# Tuning a nanobody against mouse Stard4

The starting design is a 124-residue nanobody that rests all three CDR loops on mouse StAR-related lipid transfer protein 4 (Stard4).

Target: ASISTKLQNTLIQYHSIKEDEWRVAKKVKDVTVWRKPSEEFNGYLYKAQGVMDDVVNNVIDHIRPGPWRLDWDRLMTSLDVLEHFEENCCVMRYTTAGQLLNIISPREFVDFSYTVGYEEGLLSCGVSVEWSETRPEFVRGYNHPCGWFCVPLKDSPSQSLLTGYIQTDLRGMIPQSAVDTAMASTLANFYSDLRKGLR

Starting nanobody: EVQLVESGGGLVQPGGSLRLSCAASGFTFSSYSYIGWVRRAPGKGEELVARINPSGGSTSYADSVKGRFTISADISKNTAYLQMNSLRVEDTAVYYCARKSATVSTGTKAFDYWGQGTLVTVSS

Predicted complex (target, then binder):
């Protein structure tokens, strides 16, 4: 089994977690963010869900590693494809802006990324990998298995349902309440920013 | 060497149509880059008119051209196109084809390769 197969199976498992295991962390308009304790690290696995006014292919193409992401994602400040294996998988390095008036300083992540079919839609998933090169202006974070499921809405084929699973170890010395606030807000803002990018 | 060569510009009356072409060489289209059309009108700055990821077909348009312009790509010919319909006098500009890779920042400054431009004049 490859890293991509293990990653895909993990995300499918998260997508099967029963509703009563989740706790609501935030609601903004039609976007709900839930969380539950992570089994990967001392922190939370977040789930977010909302409807996008676009077809699956366009939504996922704006999320996966590629040229669109920096056009809309205000949190992401850079993206480099370090190793290109196939059109649907790569190792990428990306950076994020400071958050909460720089209480969370800029981070960098080096992730394996894999995009694959899921039901009538797509799954774009990732996990951080070891990468020895570091840069002093960034704290190296770690994404545990994470991803975005996007499937068409049955009765509205021009729309899709976007569900994300995120568990990020931001590393460094950050108060847990600041981490929790930032994670929930980041997921809600992700949806609003992506909606603007799709227009 | 990476090259982008535009063609298809010219003089057209308001309400008319033109199709611009952008022939690419020195790279193949991939999911990690897009081709964009940027226009520069007299006395105005640059406007990113349309973008396409040729391998996936995903697109984006400026509000000023939505419903009138269509960007497309033919991977087999390594060429992108801009179909311009219902042209208006304010569409008069030099139109540039440009490439953006995933490793560059947003906006027109983020494009790593540019064509020479092709002039479109919309006039009675």
């Amino acid at each position: 089994a490859s890293i991509s197969t293990k990653l895909q199976n993990t995300l499918i498992q998260y997508h099967s977690i029963k509703e009563d295991e989740w706790r609501v962390a935030k609601k903004v308009k039609d976007v709900t963010v839930w969380r539950k304790p992570s089994e990967e690290f001392n922190g939370y696995l977040y789930k977010a869900q909302g409807v996008m006014d676009d077809v699956v292919n366009n939504v996922i193409d704006h999320i996966r590693p590629g040229p669109w992401r920096l056009d809309w994602d205000r949190l992401m400040t850079s993206l480099d494809v370090l190793e290109h294996f196939e059109e649907n998988c790569c190792v990428m390095r990306y950076t994020t802006a400071g958050q909460l008036l720089n209480i969370i300083s800029p981070r960098e992540f080096v992730d394996f990324s894999y995009t694959v079919g899921y039901e009538e839609g797509l799954l774009s998933c990732g996990v951080s990998v070891e990468w020895s090169e570091t840069r002093p202006e960034f704290v190296r974070g770690y994404n545990h298995p994470c991803g975005w499921f996007c499937v068409p809405l049955k009765d509205s084929p021009s729309q899709s349902l976007l569900t994300g699973y995120i568990q990020t170890d931001l590393r460094g010395m950050i108060p847990q309440s600041a981490v929790d606030t930032a994670m929930a807000s980041t997921l809600a803002n992700f949806y609003s920013d992506l909606r603007k990018g799709l227009r | 060497e990476v090259q982008l060569v535009e063609s298809g510009g010219g003089l057209v009356q308001p309400g008319g149509s033109l199709r611009l072409s952008c022939a690419a060489s020195g790279f193949t289209f991939s999911s990690y880059s897009y081709i964009g059309w940027v226009r520069r009108a007299p006395g105005k700055g640059e406007e990113l008119v349309a973008r396409i990821n040729p391998s996936g077909g995903s697109t984006s348009y400026a509000d000023s051209v939505k419903g009138r312009f269509t960007i497309s790509a033919d991977i087999s010919k390594n060429t992108a196109y801009l179909q311009m319909n219902s042209l208006r006098v304010e569409d008069t500009a030099v139109y540039y084809c440009a490439r953006k890779s995933a490793t560059v920042s947003t906006g027109t400054k983020a494009f790593d390769y540019w064509g020479q431009g092709t002039l479109v004049t919309v006039s009675s």

Numbering is sequential along each chain and follows no antibody scheme. CDR1 reaches target E87 and D71, CDR2 gathers around target W68 and D61, and CDR3 lies across target G66, L70 and D71. All structures, and all verdicts on binding, are computed rather than measured.

Each nanobody mutant is compared with the parent sequence, the best design so far.

## 1. S33T

Binder S33, in CDR1, only grazes target P67. What is the predicted effect of S33T on binding?

Neutral, so the parent sequence stays. Threonine also just grazes the proline, and its extra methyl seems to add little.

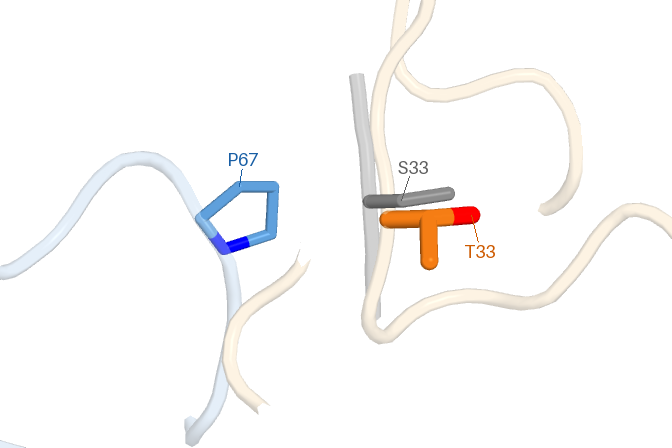
S33T beside target P67, with the old side chain gray, the new one orange and target residues blue. Throughout, dashed lines are the polar contacts of just the one model drawn; the text goes by what most predictions agree on, which may be fewer bonds.

## 2. N53T

Binder N53, in CDR2, hydrogen-bonds to target D61 and leans on target W68. In what direction, if any, would N53T move predicted binding?

Sharply upward, making this the parent sequence. Threonine trades those contacts for a hydrogen bond to target W68, while binder K100 gains one to the target's P67 backbone. These bonds may explain the gain.

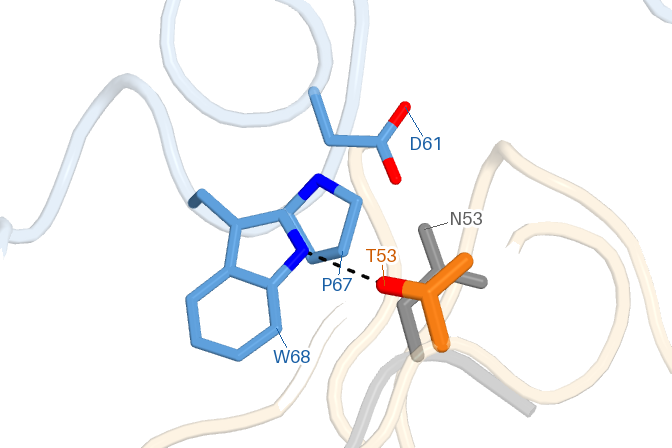
N53T with target D61, P67 and W68.

## 3. S31T/S33T/T53N

Binder S31 hydrogen-bonds to target E87, S33 skims target P67, and T53 bonds to target W68. Is binding expected to get worse or better with S31T/S33T/T53N?

Worse. Position 53 loses its bond, and binder residues 31, 32 and 100 lose bonds to the target backbone. Undoing N53T is a plausible cause, though it is not isolated.

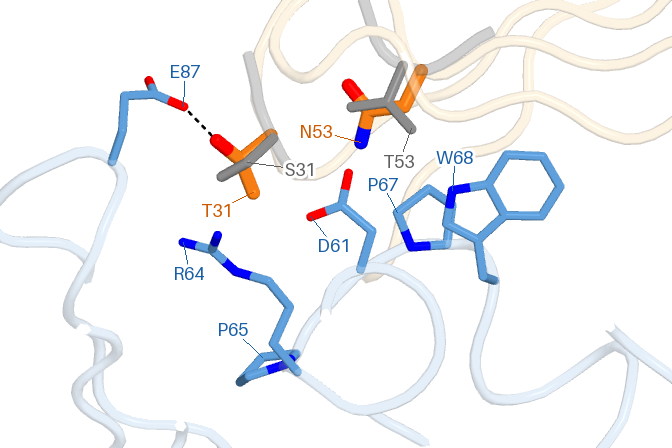
S31T and T53N with target D61, R64, P65, P67, W68 and E87.

## 4. S33I/T53N

Binder S33 again sits at the edge of target P67, with T53 bonded to target W68. What is the computed verdict on S33I/T53N: tighter, looser or the same?

Tighter, and this becomes the parent sequence. Binder S58 and T59 gain hydrogen bonds to target W68 and N58, respectively. Only S33I separates this mutant from the start, so isoleucine earns the credit. It hardly meets the target and may instead support the loops.

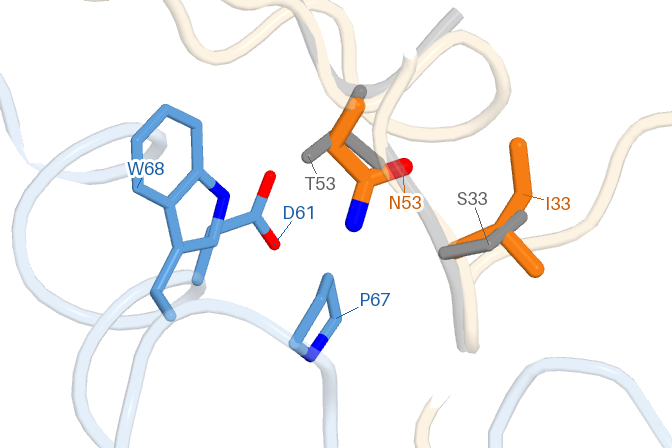
T53N and S33I with target D61, P67 and W68.

## 5. N53S/A102Y/T108I

Binder N53 rests on target W68. In CDR3, A102 meets target G66 and the V81 backbone, while T108 brushes target L70. Which word fits the predicted binding of N53S/A102Y/T108I: stronger or weaker?

Weaker. Tyrosine spreads over target G66, L79, D80 and V81, but binder Y32 and G56 lose hydrogen bonds. The large ring may displace the other loops, although any of the mutations could contribute.

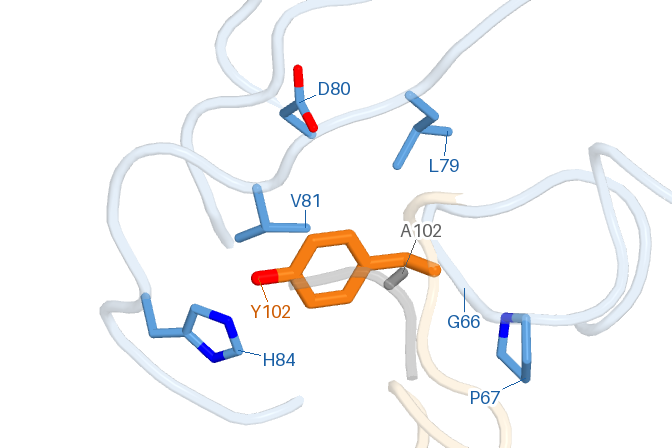
A102Y with target G66, P67, L79, D80, V81 and H84.

## 6. I33V/N53S/T108V

Binder I33 and T108 lightly touch target P67 and L70, respectively, and N53 lies against target W68. What effect is I33V/N53S/T108V predicted to have on binding?

Negative. Positions 33 and 53 keep their contacts and 108 loses its own, while binder Y32 and G56 again lose hydrogen bonds. Shortening the useful isoleucine may be part of the cost.

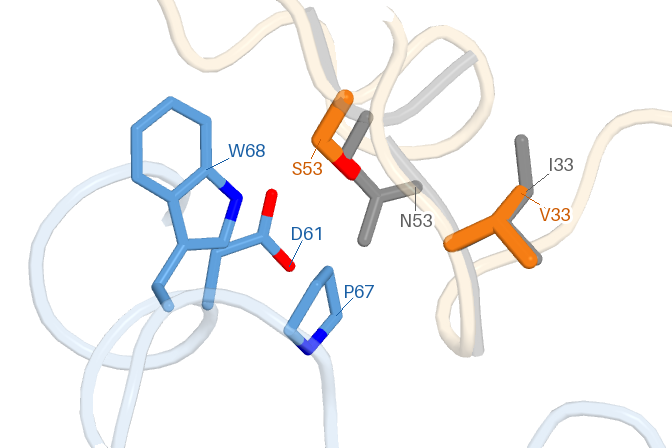
N53S and I33V with target D61, P67 and W68.

## 7. I33T/N53T

Binder I33 still borders target P67, and N53 contacts target W68. Which way, if any, would I33T/N53T move modelled binding?

Downward. Binder T53 bonds to target W68, but binder S58, T59 and K100 each lose a hydrogen bond, with S58 finding another at target N58. Since N53T helped earlier, losing isoleucine is the likelier cause.

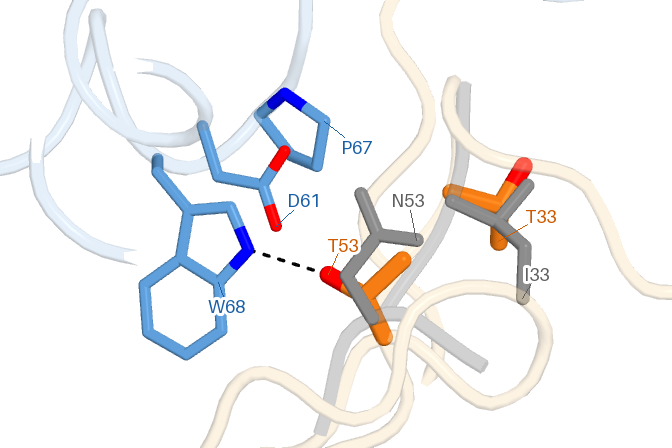
N53T and I33T with target D61, P67 and W68.

## 8. N53S/S55K/T108V

Binder N53 leans on target W68, S55 hydrogen-bonds to target E87, and T108 skims target L70. Does predicted binding get worse or better with N53S/S55K/T108V?

Slightly better, and all three mutations carry forward. Serine stays against target W68, valine has no steady partner, and some CDR2 hydrogen bonds disappear. Lysine scarcely reaches target E87, but opposite charges can attract without close contact, which may compensate.

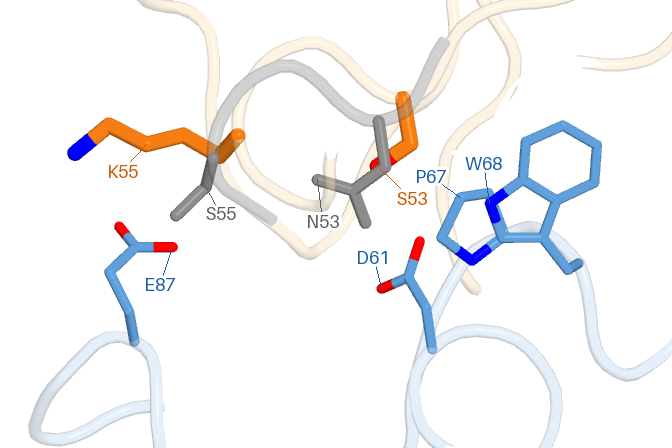
N53S and S55K with target D61, P67, W68 and E87.

## 9. S53N/K55S

Binder S53 sits against target W68, with K55 near target E87. Is S53N/K55S predicted to bind tighter, looser or the same?

Looser. Both new residues make only glancing contacts, and binder D63 loses a salt bridge to target R199. Removing the positive charge near target E87 may matter.

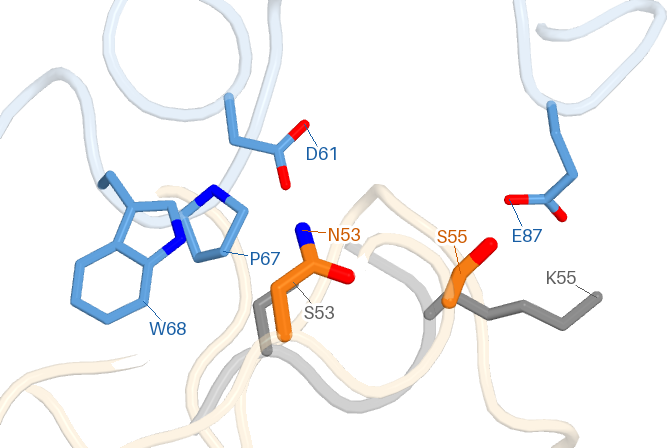
S53N and K55S with target D61, P67, W68 and E87.

## 10. K55S/A102M/V108I

Binder K55 grazes target E87, A102 rests on target G66, and V108 has no steady contact. Is the expected binding of K55S/A102M/V108I stronger or weaker?

Weaker. Methionine extends to target L79 and V81, but binder S31 and Y32 lose bonds to the target backbone. With lysine also gone, methionine cannot be singled out.

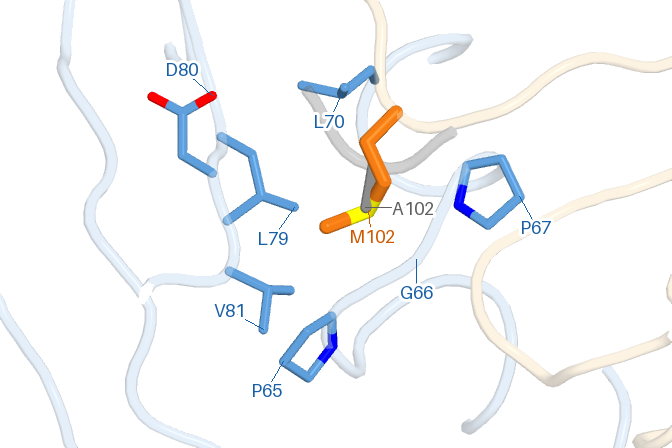
A102M with target P65, G66, P67, L70, L79, D80 and V81.

## 11. Y34L/K100R/A102F

Binder Y34 lies against target P67 and W68 and hydrogen-bonds to target D71. Binder K100 forms a salt bridge with that aspartate, and A102 touches target G66. What is the predicted effect of Y34L/K100R/A102F on binding?

Strongly negative. Arginine keeps the salt bridge and phenylalanine covers more surface, but leucine cannot bond to target D71, and binder Y32 loses bonds to the target backbone. The missing hydroxyl and the bulky ring are both suspects.

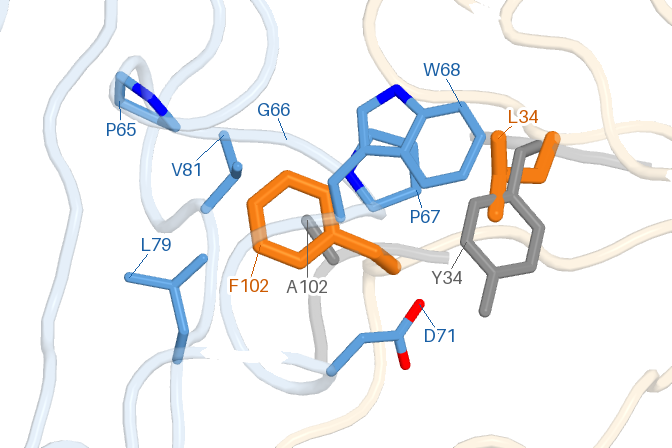
A102F and Y34L with target P65, G66, P67, W68, D71, L79 and V81.

## 12. A102L/V104T

Binder A102 contacts target G66, while V104 brushes target L70 and L79. In what direction, if any, would A102L/V104T shift computed binding?

Upward, and both mutations join the parent sequence. Leucine adds contact with target L79, while threonine has no steady partner. Leucine may fit this hydrophobic patch better than a ring does, though neither mutation is isolated here.

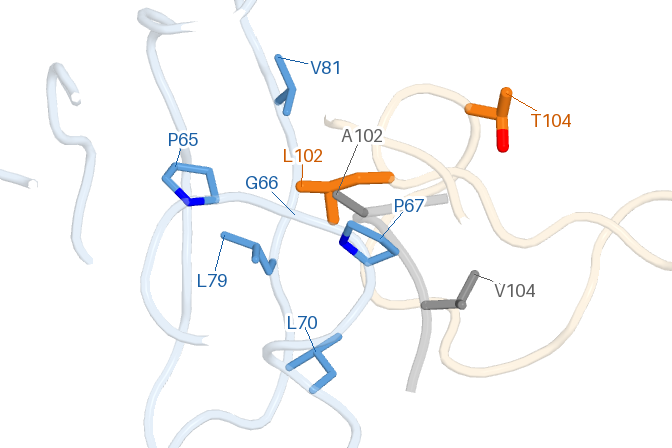
A102L and V104T with target P65, G66, P67, L70, L79 and V81.

## 13. K55S

Binder K55 only just reaches target E87. Should we expect worse or better binding with K55S?

Worse, the prediction says. Serine also grazes the glutamate, while binder G56 loses its bond to target N57. This lone mutation shows that lysine contributes, plausibly through its charge.

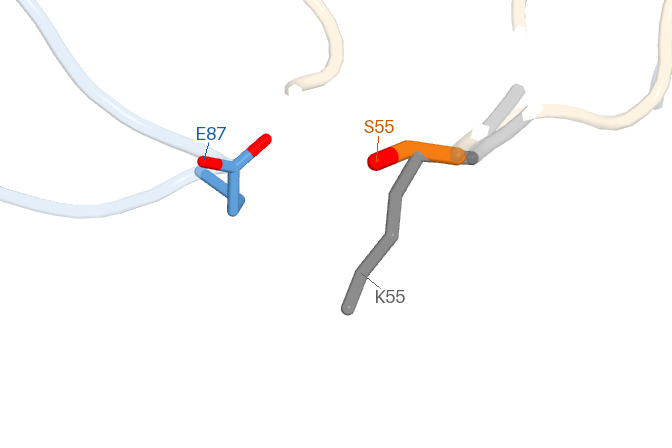
K55S with target E87.

## 14. S53N

Binder S53 rests against target W68. What is the modelled verdict on S53N: tighter, looser or the same?

About the same, so the parent sequence stays. Asparagine bonds to target D61, and binder S58 to target W68, yet these added bonds bring no clear benefit.

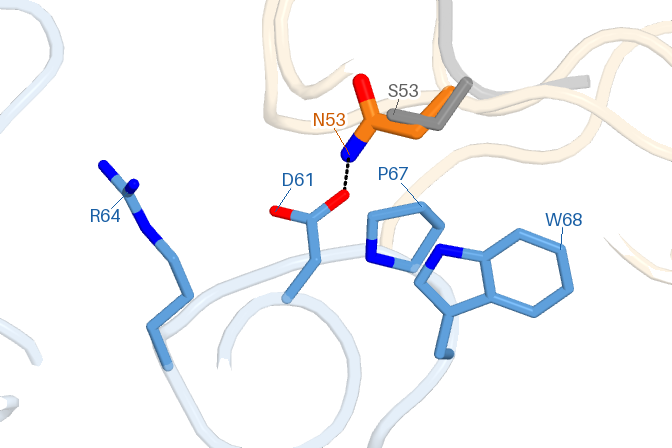
S53N with target D61, R64, P67 and W68.

## 15. K55S/T104V

Binder K55 skims target E87, and T104 has no lasting target contact. Is predicted binding stronger or weaker for K55S/T104V?

Weaker. Valine lies against target V81 and L82 and gains a backbone hydrogen bond. Target R199 pairs with binder D63 but also nears the like-charged binder K66. Losing K55, which hurt on its own, may account for the result.

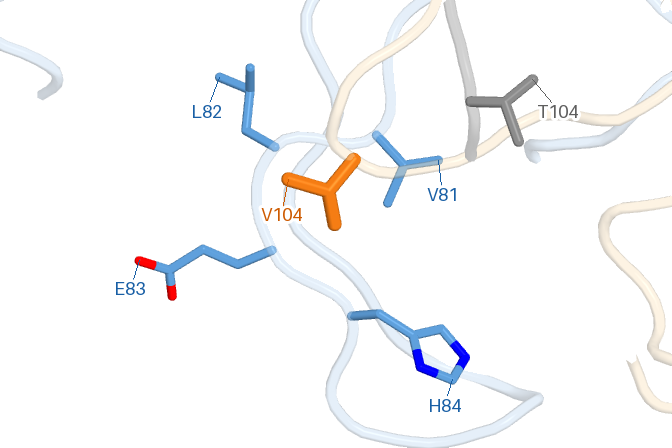
T104V with target V81, L82, E83 and H84, the old binder overlaid on the new pose.

## 16. S53N/V108I

Binder S53 contacts target W68, and V108 now brushes target L70. What effect is S53N/V108I predicted to have on binding?

Slightly positive, and both mutations are kept. Asparagine stays on target W68, binder S58 bonds to that tryptophan, and binder K55 settles against target E87. Because S53N alone was neutral, V108I probably tips the balance, but it has no steady target contact to explain how.

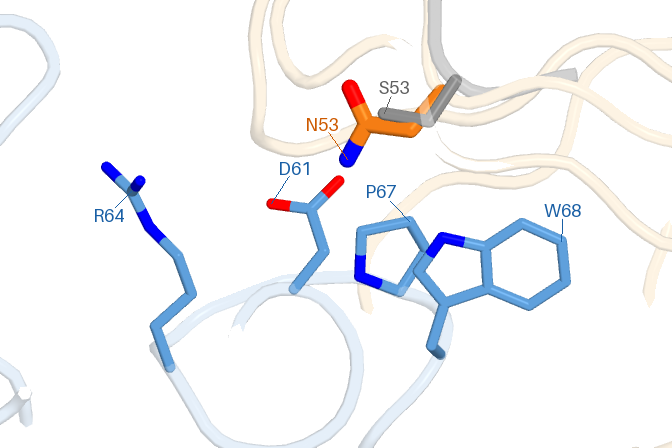
S53N with target D61, R64, P67 and W68.

## What Stard4 wants from a binder

The best design carries S33I/S55K/A102L/V104T/T108I. It is predicted to bind far better than the start, with a confidently modelled interface.

Final nanobody: EVQLVESGGGLVQPGGSLRLSCAASGFTFSSYIYIGWVRRAPGKGEELVARINPKGGSTSYADSVKGRFTISADISKNTAYLQMNSLRVEDTAVYYCARKSLTTSTGIKAFDYWGQGTLVTVSS

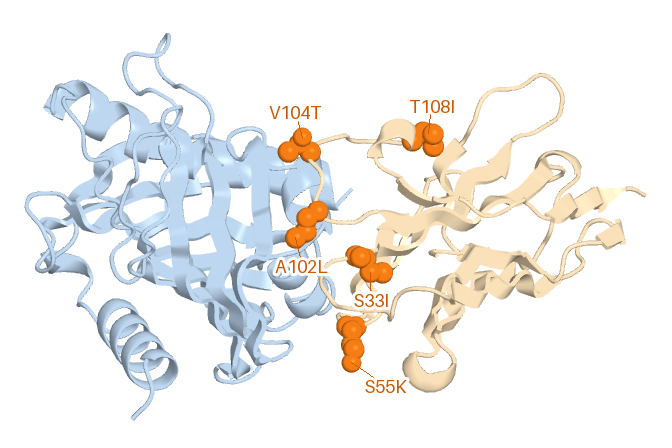
The final complex, with the target pale blue, the binder pale orange and side chains that differ from the start as orange spheres.

The predictions favor an interface centered on target W68 and D71. Binder Y34 supplies a ring and a hydroxyl there, while R51 and K100 supply positive charges. Small binder residues G56, S58 and T59 hydrogen-bond along the target's N57–D61 stretch. Binder S31 bonds to target E87, and the aromatic Y32 covers target V81 and H84.

Around that core, the predictions favor isoleucine at binder position 33, lysine at 55 near target E87, and leucine at 102, paired with threonine at 104, over target G66 and L79. Position 53 accepts small polar side chains, with the preference depending on context, and isoleucine at 108 may help slightly.

They disfavor returning binder K55 to serine. Mutants that shorten I33, replace Y34 with leucine or put an aromatic ring at 102 also fare worse, though each carries other mutations too. Extra contact at one position is a poor guide when hydrogen bonds are lost elsewhere.